# Mutating a minibinder against a DUF952 domain protein

The binder covered a surface of loops, a short helix and a strand, where acidic side chains lay among prolines, tyrosines and leucines. This surface belonged to a DUF952 domain-containing protein from the Microgenomates group.

Target sequence: MKVFHLVRKDDWEKRKDLEYYAPPSLEREGFIHCSTVGQVLATASRRFSGVTDLLILIVNSDKVPTEIVYEDLRGTGEKHPHIYGPLSREAIEKVIAFLCDKDGEFTSLPIELDKYD

Starting 65-residue minibinder: MRLSIEELREIKRILVAAQFEVSLEIMRRGYDNPELFRELKALSRGFIEARQRIRELIREEEARQ

Co-folded model of the target and the binder:
């Protein structure tokens, strides 16, 4: 099963060659923010509107030995997957670009995600 | 002894840091020793549950103030 992590290219480039991937949210909040395939578009539009260098990390949950907890910590009515630990390199199956339109909006998923829908 | 919001936040920070260290060990060693893996996972879940409880206590105290 796959979960999806949104990150800016610059933040990813700083970390891609390290032993493991640990975004700032892991230290600050204690987990990595992820989405299901059905949550990706709304999350990008809500949190990353106008971002031209957004990436999607496709995470293979079968290669994540730490806890993945589906929870709604903000009380929005929707649970999101949170990964409570760093990701090994092998857990990150693929990194793909996620482009917004000229108005900065994310209106459709990259074609590479159609098989997960 | 009563704990202030600041003391509760410090406990939460410590629990987050402790769970992170356990998660590193799980990632690095989880496939090599099934009993160790099970123990580390239980410890990690314990930390996650504890910090969630602390988060609830902070919210309750904030609502009183």
């Amino acid at each position: 099963m796959k979960v999806f992590h949104l990150v800016r290219k610059d933040d990813w480039e700083k970390r891609k060659d390290l032993e493991y991937y640990a975004p700032p949210s892991l230290e600050r909040e204690g987990f990595i923010h992820c989405s299901t395939v059905g949550q990706v578009l709304a999350t990008a539009s809500r949190r990353f509107s106008g971002v031209t260098d957004l990436l999607i990390l496709i995470v293979n949950s079968d290669k994540v030995p730490t806890e993945i907890v589906y929870e709604d910590l903000r009380g929005t009515g929707e649970k999101h997957p949170h990964i409570y630990g760093p990701l090994s390199r092998e857990a990150i199956e693929k990194v793909i670009a996620f482009l917004c339109d000229k108005d900065g909006e994310f209106t459709s998923l990259p074609i590479e995600l159609d098989k997960y829908d | 002894m009563r704990l202030s919001i600041e003391e509760l936040r410090e406990i939460k920070r410590i629990l987050v840091a402790a769970q992170f260290e356990v998660s590193l060990e799980i990632m690095r060693r989880g496939y090599d020793n099934p009993e160790l893996f099970r123990e580390l996972k239980a410890l990690s879940r314990g930390f996650i549950e504890a910090r969630q409880r602390i988060r609830e206590l902070i919210r309750e105290e904030e609502a009183r103030q």

All structures and binding effects were predicted from computer models, not measured. Every mutation was made in the binder, on the best sequence so far, called the working design.

## 1. Position 27

p.Met27Arg replaced a methionine lying against target Tyr20, Pro86 and Ser88. Grafting it onto the starting design greatly loosened the predicted grip. Arg27 formed a salt bridge with target Glu19, but binder Arg28 lost its own. The charge probably gained little while sitting poorly on a largely nonpolar patch.

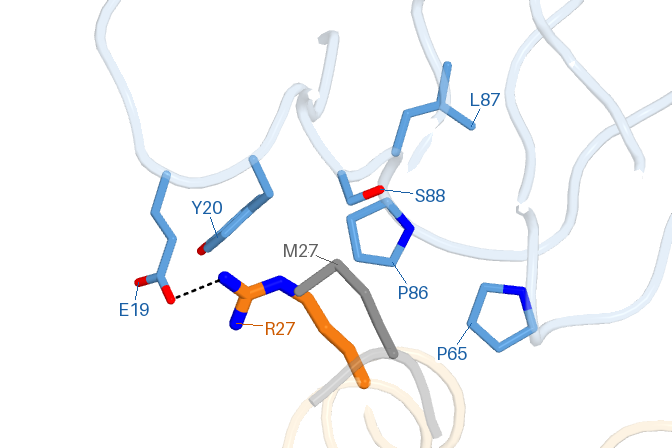
p.Met27Arg near target Glu19, Tyr20 and Pro86, with the old side chain gray, the new one orange and target residues blue. Only one of the repeated predictions is pictured each time, with dashes for its possible hydrogen bonds; the discussion ignores those that don't recur across predictions.

## 2. Positions 41, 48 and 59

p.Lys41Ala, p.Ile48Phe and p.Arg59Leu were combined. On the target, Lys41 had bonded to Glu67 and the Pro65 backbone, Ile48 had touched Glu67 and Tyr84, and Arg59 had hydrogen-bonded to the Leu73 backbone. Predicted affinity decreased. Phe48 added target Val69, but Ala41 and Leu59 made no lasting contact, suggesting that lost polar anchors contributed.

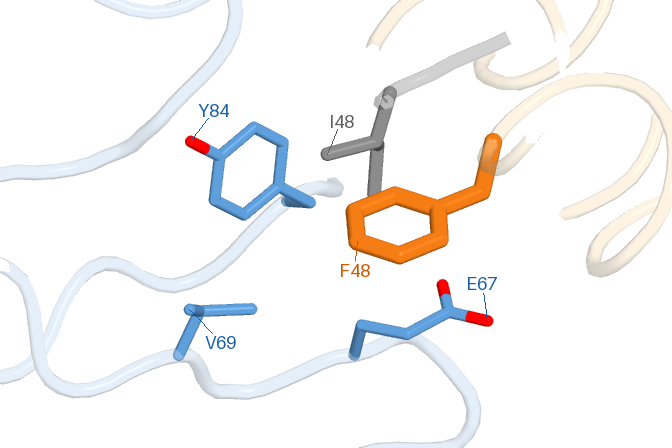
p.Ile48Phe beside target Glu67, Val69 and Tyr84.

## 3. Position 45

p.Arg45Gln removed an arginine salt-bridged to target Glu67. Swapped into the working design, it barely altered modelled binding and was not kept. Binder Lys41 also lost its bridge, but Gln45 and binder Ser44 hydrogen-bonded to that glutamate, perhaps compensating.

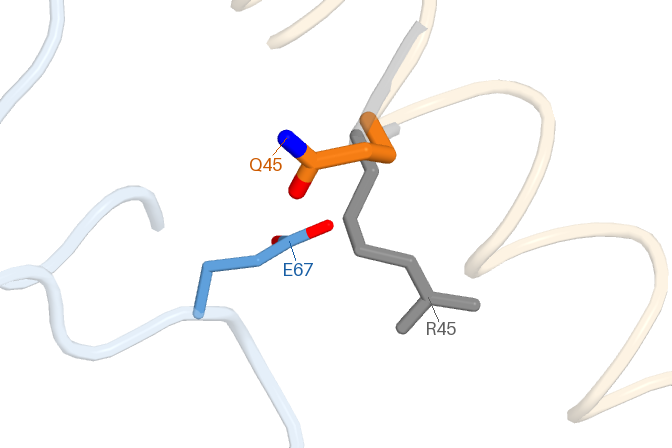
p.Arg45Gln beside target Glu67.

## 4. Position 55

p.Arg55Tyr replaced an arginine that touched target Leu73 and hydrogen-bonded to its backbone. The mutation pushed predicted binding upward and was carried forward. Tyr55 rested on the same leucine without the bond, and binder Val16 gained contact with target Glu29. A broad aromatic face probably suited the greasy leucine better than a flexible, charged chain.

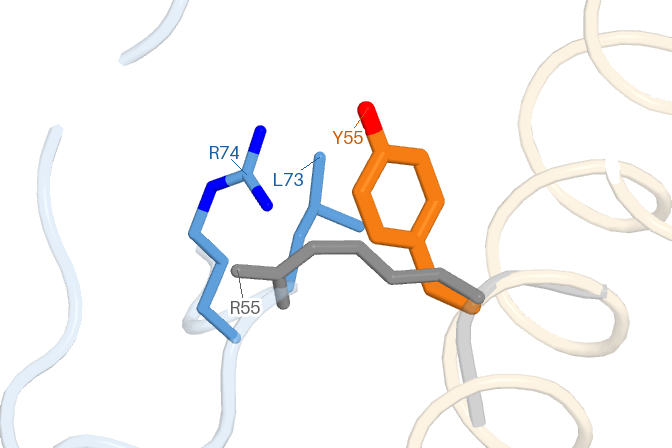
p.Arg55Tyr near target Leu73 and Arg74, with the old binder laid onto the new pose.

## 5. Position 27

p.Met27Ile altered the methionine now touching target Tyr20, Pro65, Pro86 and Ser88. It yielded a binder expected to grip about as firmly, and methionine stayed. Ile27 met target Tyr20, Thr66 and Pro86, so another aliphatic side chain apparently sufficed.

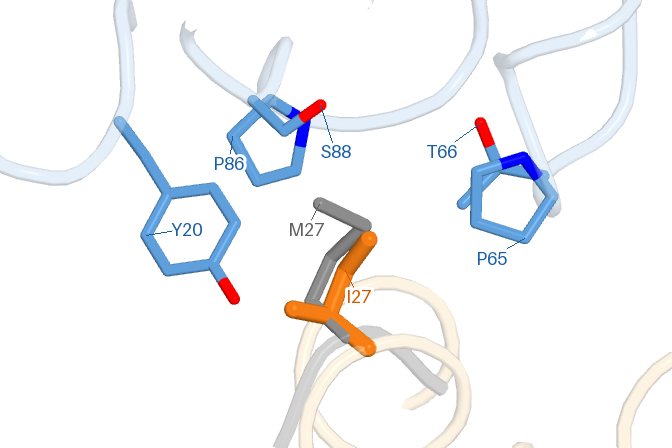
p.Met27Ile among target Tyr20, Pro65, Thr66, Pro86 and Ser88.

## 6. Positions 27, 45 and 48

p.Met27Phe, p.Arg45Lys and p.Ile48Leu changed the methionine on the target's tyrosine and prolines, the arginine bridging to target Glu67, and the isoleucine against target Glu67, Val69 and Tyr84. This mutant was predicted to bind less strongly. Phe27 reached target Leu87 but left Pro65, Lys45 made no stable contact, and Leu48 lost target Val69. Any of these could have contributed.

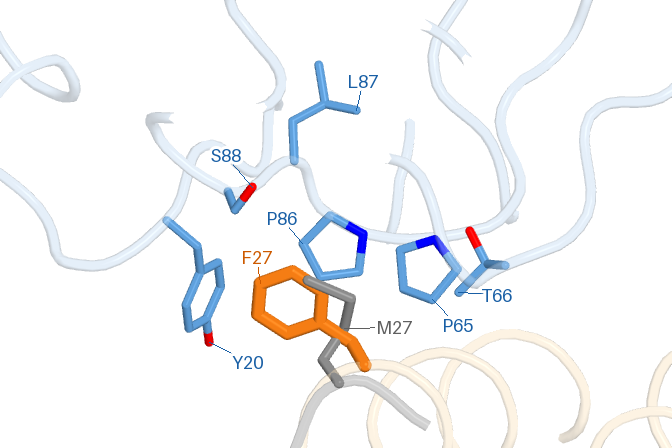
p.Met27Phe near target Tyr20, Pro65, Pro86 and Leu87.

## 7. Position 51

p.Arg51Lys shortened a residue that touched target Phe31 and Tyr84 and hydrogen-bonded to the Glu29 backbone. Grafting it onto the working design improved the computed grip, and it was retained. Lys51 gave up the phenylalanine, kept the backbone bond and added a hydrogen bond to target Tyr84. Its compact amine may have fitted between these partners better than a broad guanidinium group.

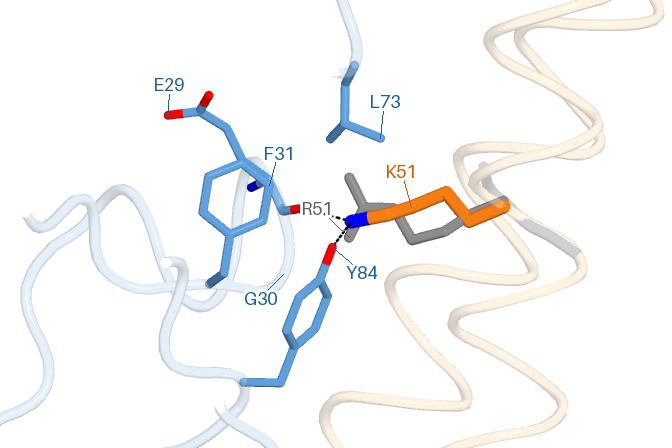
p.Arg51Lys near target Glu29, Phe31 and Tyr84.

## 8. Positions 45, 51 and 52

p.Arg45Lys, p.Lys51Arg and p.Gln52Leu replaced residues bonded, respectively, to target Glu67, to Glu29 and Tyr84, and to Glu71. Predicted affinity fell sharply. Lys45 made no salt bridge, Arg51 bonded to the tyrosine but not the Glu29 backbone, and Leu52 only grazed target Glu71 and Leu73. Undoing the favorable lysine and removing the glutamate's polar partner plausibly both hurt.

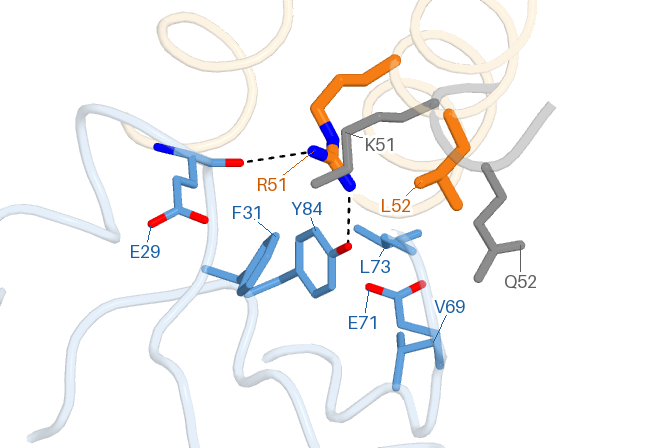
p.Lys51Arg and p.Gln52Leu near target Glu29, Glu71, Leu73 and Tyr84.

## 9. Positions 19, 31 and 45

p.Gln19Ile, p.Tyr31Leu and p.Arg45Lys came together. Gln19 had hydrogen-bonded to the target Tyr84 backbone, Tyr31 had brushed target Pro65, and Arg45 had bridged to target Glu67. Swapped in, they boosted predicted binding and became part of the working design. Ile19 nestled against target Gly30 and Tyr84, Leu31 settled on the proline, and Lys45 still touched the glutamate. Closer nonpolar fit may have outweighed the lost polar bonds, including that of binder Lys51 to target Glu29, but no mutation could be credited alone.

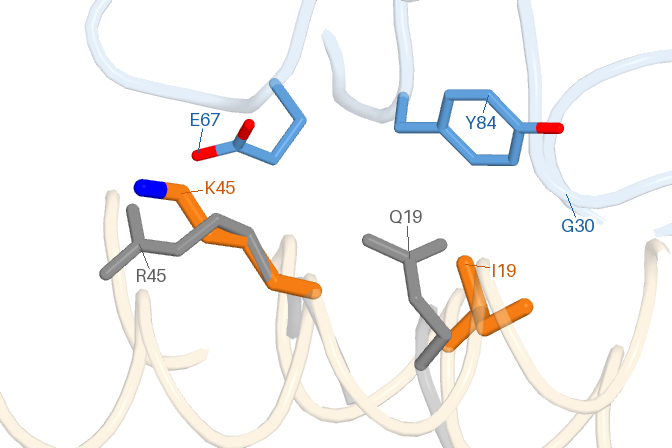
p.Gln19Ile and p.Arg45Lys near target Gly30, Glu67 and Tyr84.

## 10. Positions 20, 48 and 59

p.Phe20Leu, p.Ile48Asp and p.Arg59Leu altered residues covering, respectively, target Leu26 and Glu27; Glu67, Val69 and Tyr84; and Leu73 through Gly75. Together they pushed predicted binding far downward. The complex could not be modelled reliably, leaving the new contacts unknown. An aspartate near target Glu67 and Val69 might have suffered both repulsion and burial of its charge.

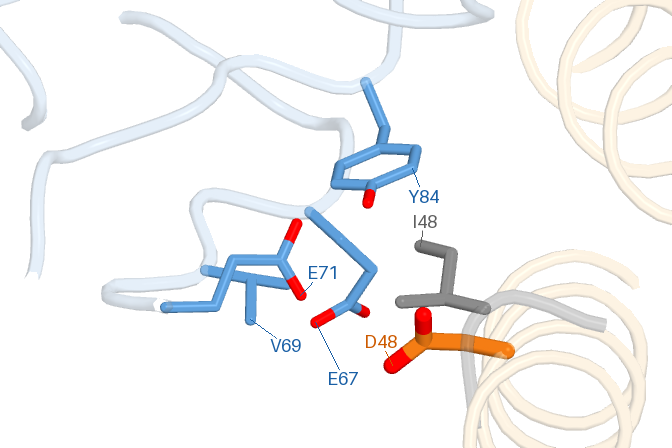
p.Ile48Asp near target Glu67, Val69, Glu71 and Tyr84.

## 11. Positions 26, 34 and 52

p.Ile26Leu, p.Pro34Arg and p.Gln52Arg changed an isoleucine touching target Thr66, a proline without a regular partner, and the glutamine bonded to target Glu71. They yielded a binder predicted to hold about as firmly and were not adopted. Leu26 added target Pro65, Arg34 remained unengaged, and Arg52 bridged to target Glu71 and touched Leu73. Exposed salt bridges often gain little because water competes for both charges.

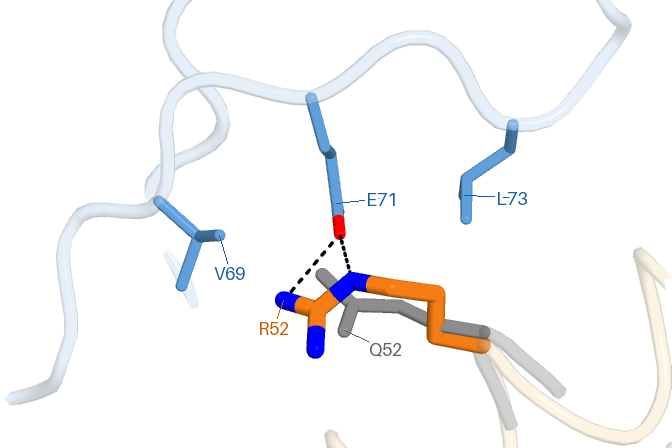
p.Gln52Arg near target Val69, Glu71 and Leu73.

## 12. Position 24

p.Leu24Trp enlarged a residue resting on target Pro86. The mutant was predicted to bind about as strongly, so leucine remained. Trp24 also reached target Tyr20 and Ala22, suggesting room for bulk but little reward for it.

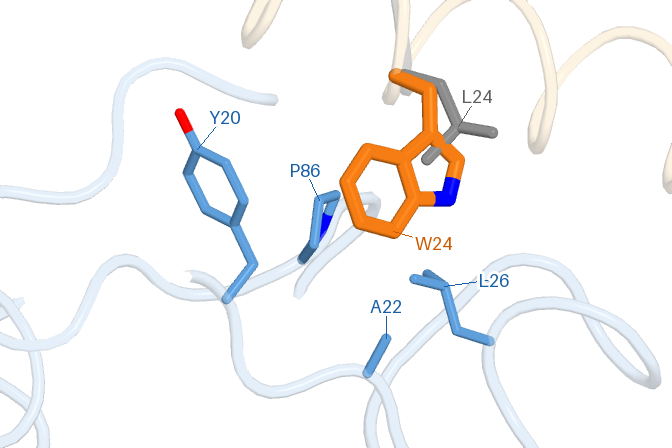
p.Leu24Trp near target Tyr20, Ala22 and Pro86.

## 13. Positions 45, 48 and 51

p.Lys45His, p.Ile48Phe and p.Lys51Met replaced the lysine on target Glu67, the isoleucine spanning target Glu67, Val69 and Tyr84, and the lysine bonded to that tyrosine. Grafting them in severely weakened the modelled grip. His45 hydrogen-bonded to the glutamate and Phe48 kept the isoleucine's partners, but Met51 lost the tyrosine bond. The binder shifted, and its Ile19 left target Gly30 and Tyr84, possibly through crowding around the tyrosine.

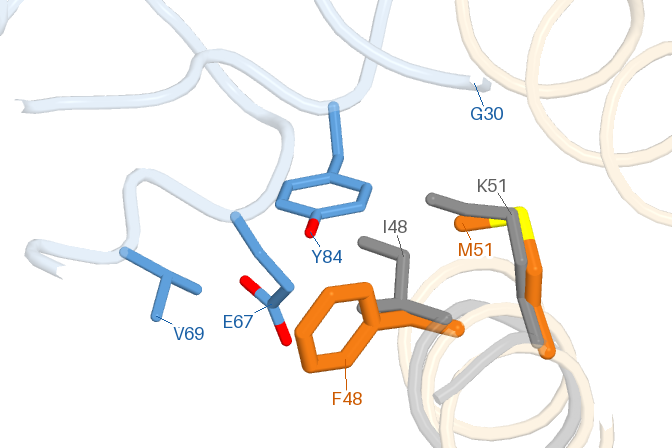
p.Ile48Phe and p.Lys51Met near target Glu67, Val69 and Tyr84, with the old binder laid onto the new pose.

## 14. Positions 20, 41 and 55

p.Phe20Gln, p.Lys41Gln and p.Tyr55Asn removed the ring on target Leu26 and Glu27, the lysine bonded to target Pro65 and Glu67, and the ring on target Leu73. Computed affinity decreased. Gln20 lost target Leu26, Gln41 scarcely reached Glu67, and Asn55 hydrogen-bonded to the Leu73 backbone. Neutral amides seemed poor substitutes for nonpolar cover and a salt bridge, although the effects were not separated.

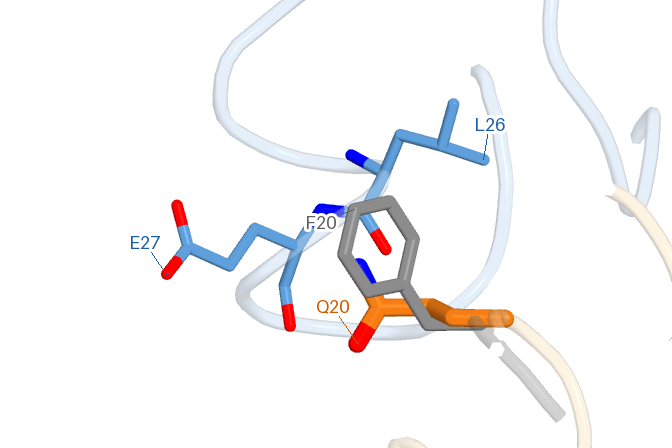
p.Phe20Gln beside target Leu26 and Glu27.

## 15. Position 55

p.Tyr55Phe removed the hydroxyl from the ring on target Leu73. The swap left predicted binding essentially unaltered, and tyrosine stayed. Phe55 kept the contact, implying that the ring mattered more than the hydroxyl.

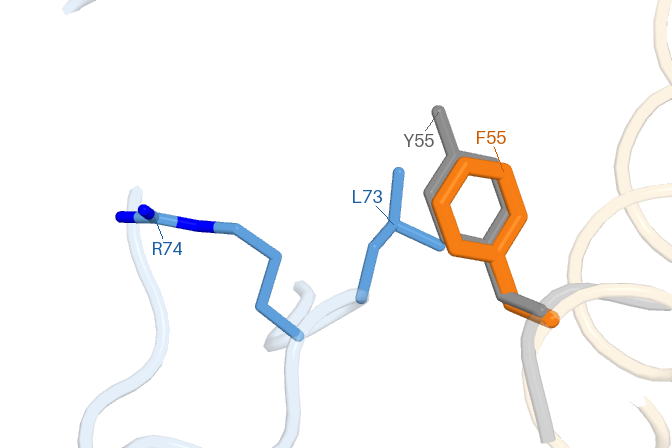
p.Tyr55Phe near target Leu73 and Arg74.

## 16. Position 37

p.Phe37Tyr added a hydroxyl to a ring lying against target Pro65. It moved predicted binding in neither direction and was set aside. Tyr37 kept the contact and hydrogen-bonded to the proline's backbone, perhaps merely replacing a bond to water.

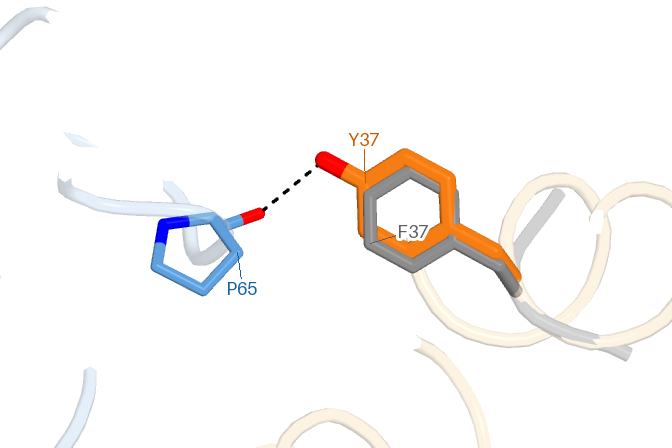
p.Phe37Tyr beside target Pro65.

## 17. Position 16

p.Val16Ala trimmed a side chain touching target Glu29. It yielded a binder expected to grip just about as firmly, and valine was retained. Ala16 still reached the glutamate, so the extra bulk appeared dispensable.

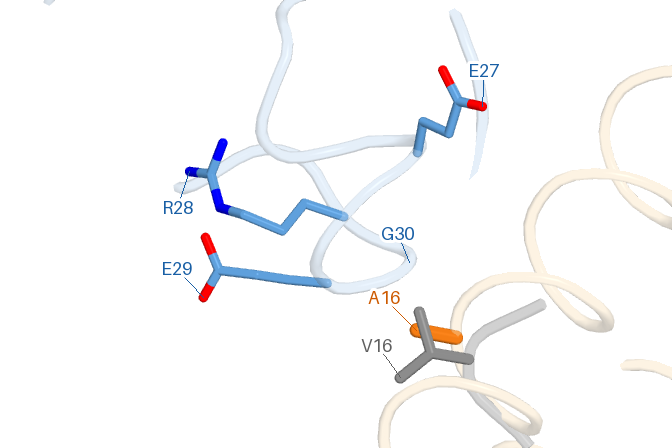
p.Val16Ala near target Glu27, Arg28, Glu29 and Gly30.

## Final design and target preferences

The best design was mutant 9, carrying p.Gln19Ile, p.Tyr31Leu, p.Arg45Lys, p.Arg51Lys and p.Arg55Tyr. It was predicted to bind far better than the start, with a confidently modelled interface.

Final sequence: MRLSIEELREIKRILVAAIFEVSLEIMRRGLDNPELFRELKALSKGFIEAKQRIYELIREEEARQ

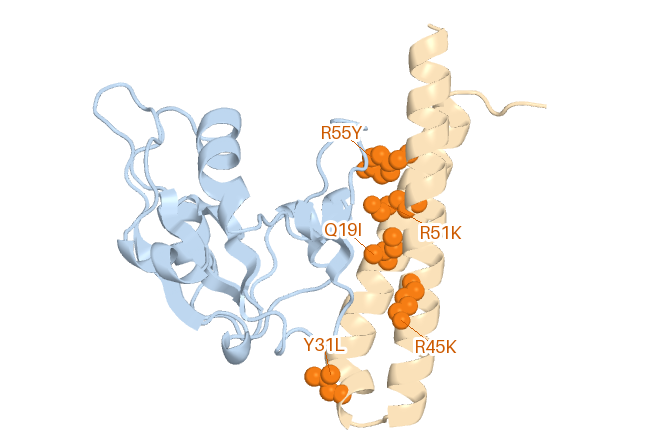
The final complex, with the target pale blue, the binder pale orange and side chains differing from the start as orange spheres.

The predictions favored an aromatic ring at binder position 55 against target Leu73, lysine at 51 beside target Tyr84, and methionine or isoleucine at 27 on target Tyr20 and Pro86. Evidence from combined mutations also supported binder Ile19 and Ile48 around target Tyr84, Phe20 on target Leu26, and Leu31 on target Pro65.

Around these nonpolar contacts, the models appeared to prefer binder Lys41 at target Glu67, a polar or basic residue at 52 facing target Glu71, and Arg59 at the target Leu73 backbone. Binder positions 16, 24, 37 and 45 tolerated the single substitutions tried. The predictions argued against arginine at binder position 27 and, less directly, against acid or extra bulk at 48 and removal of the polar anchors.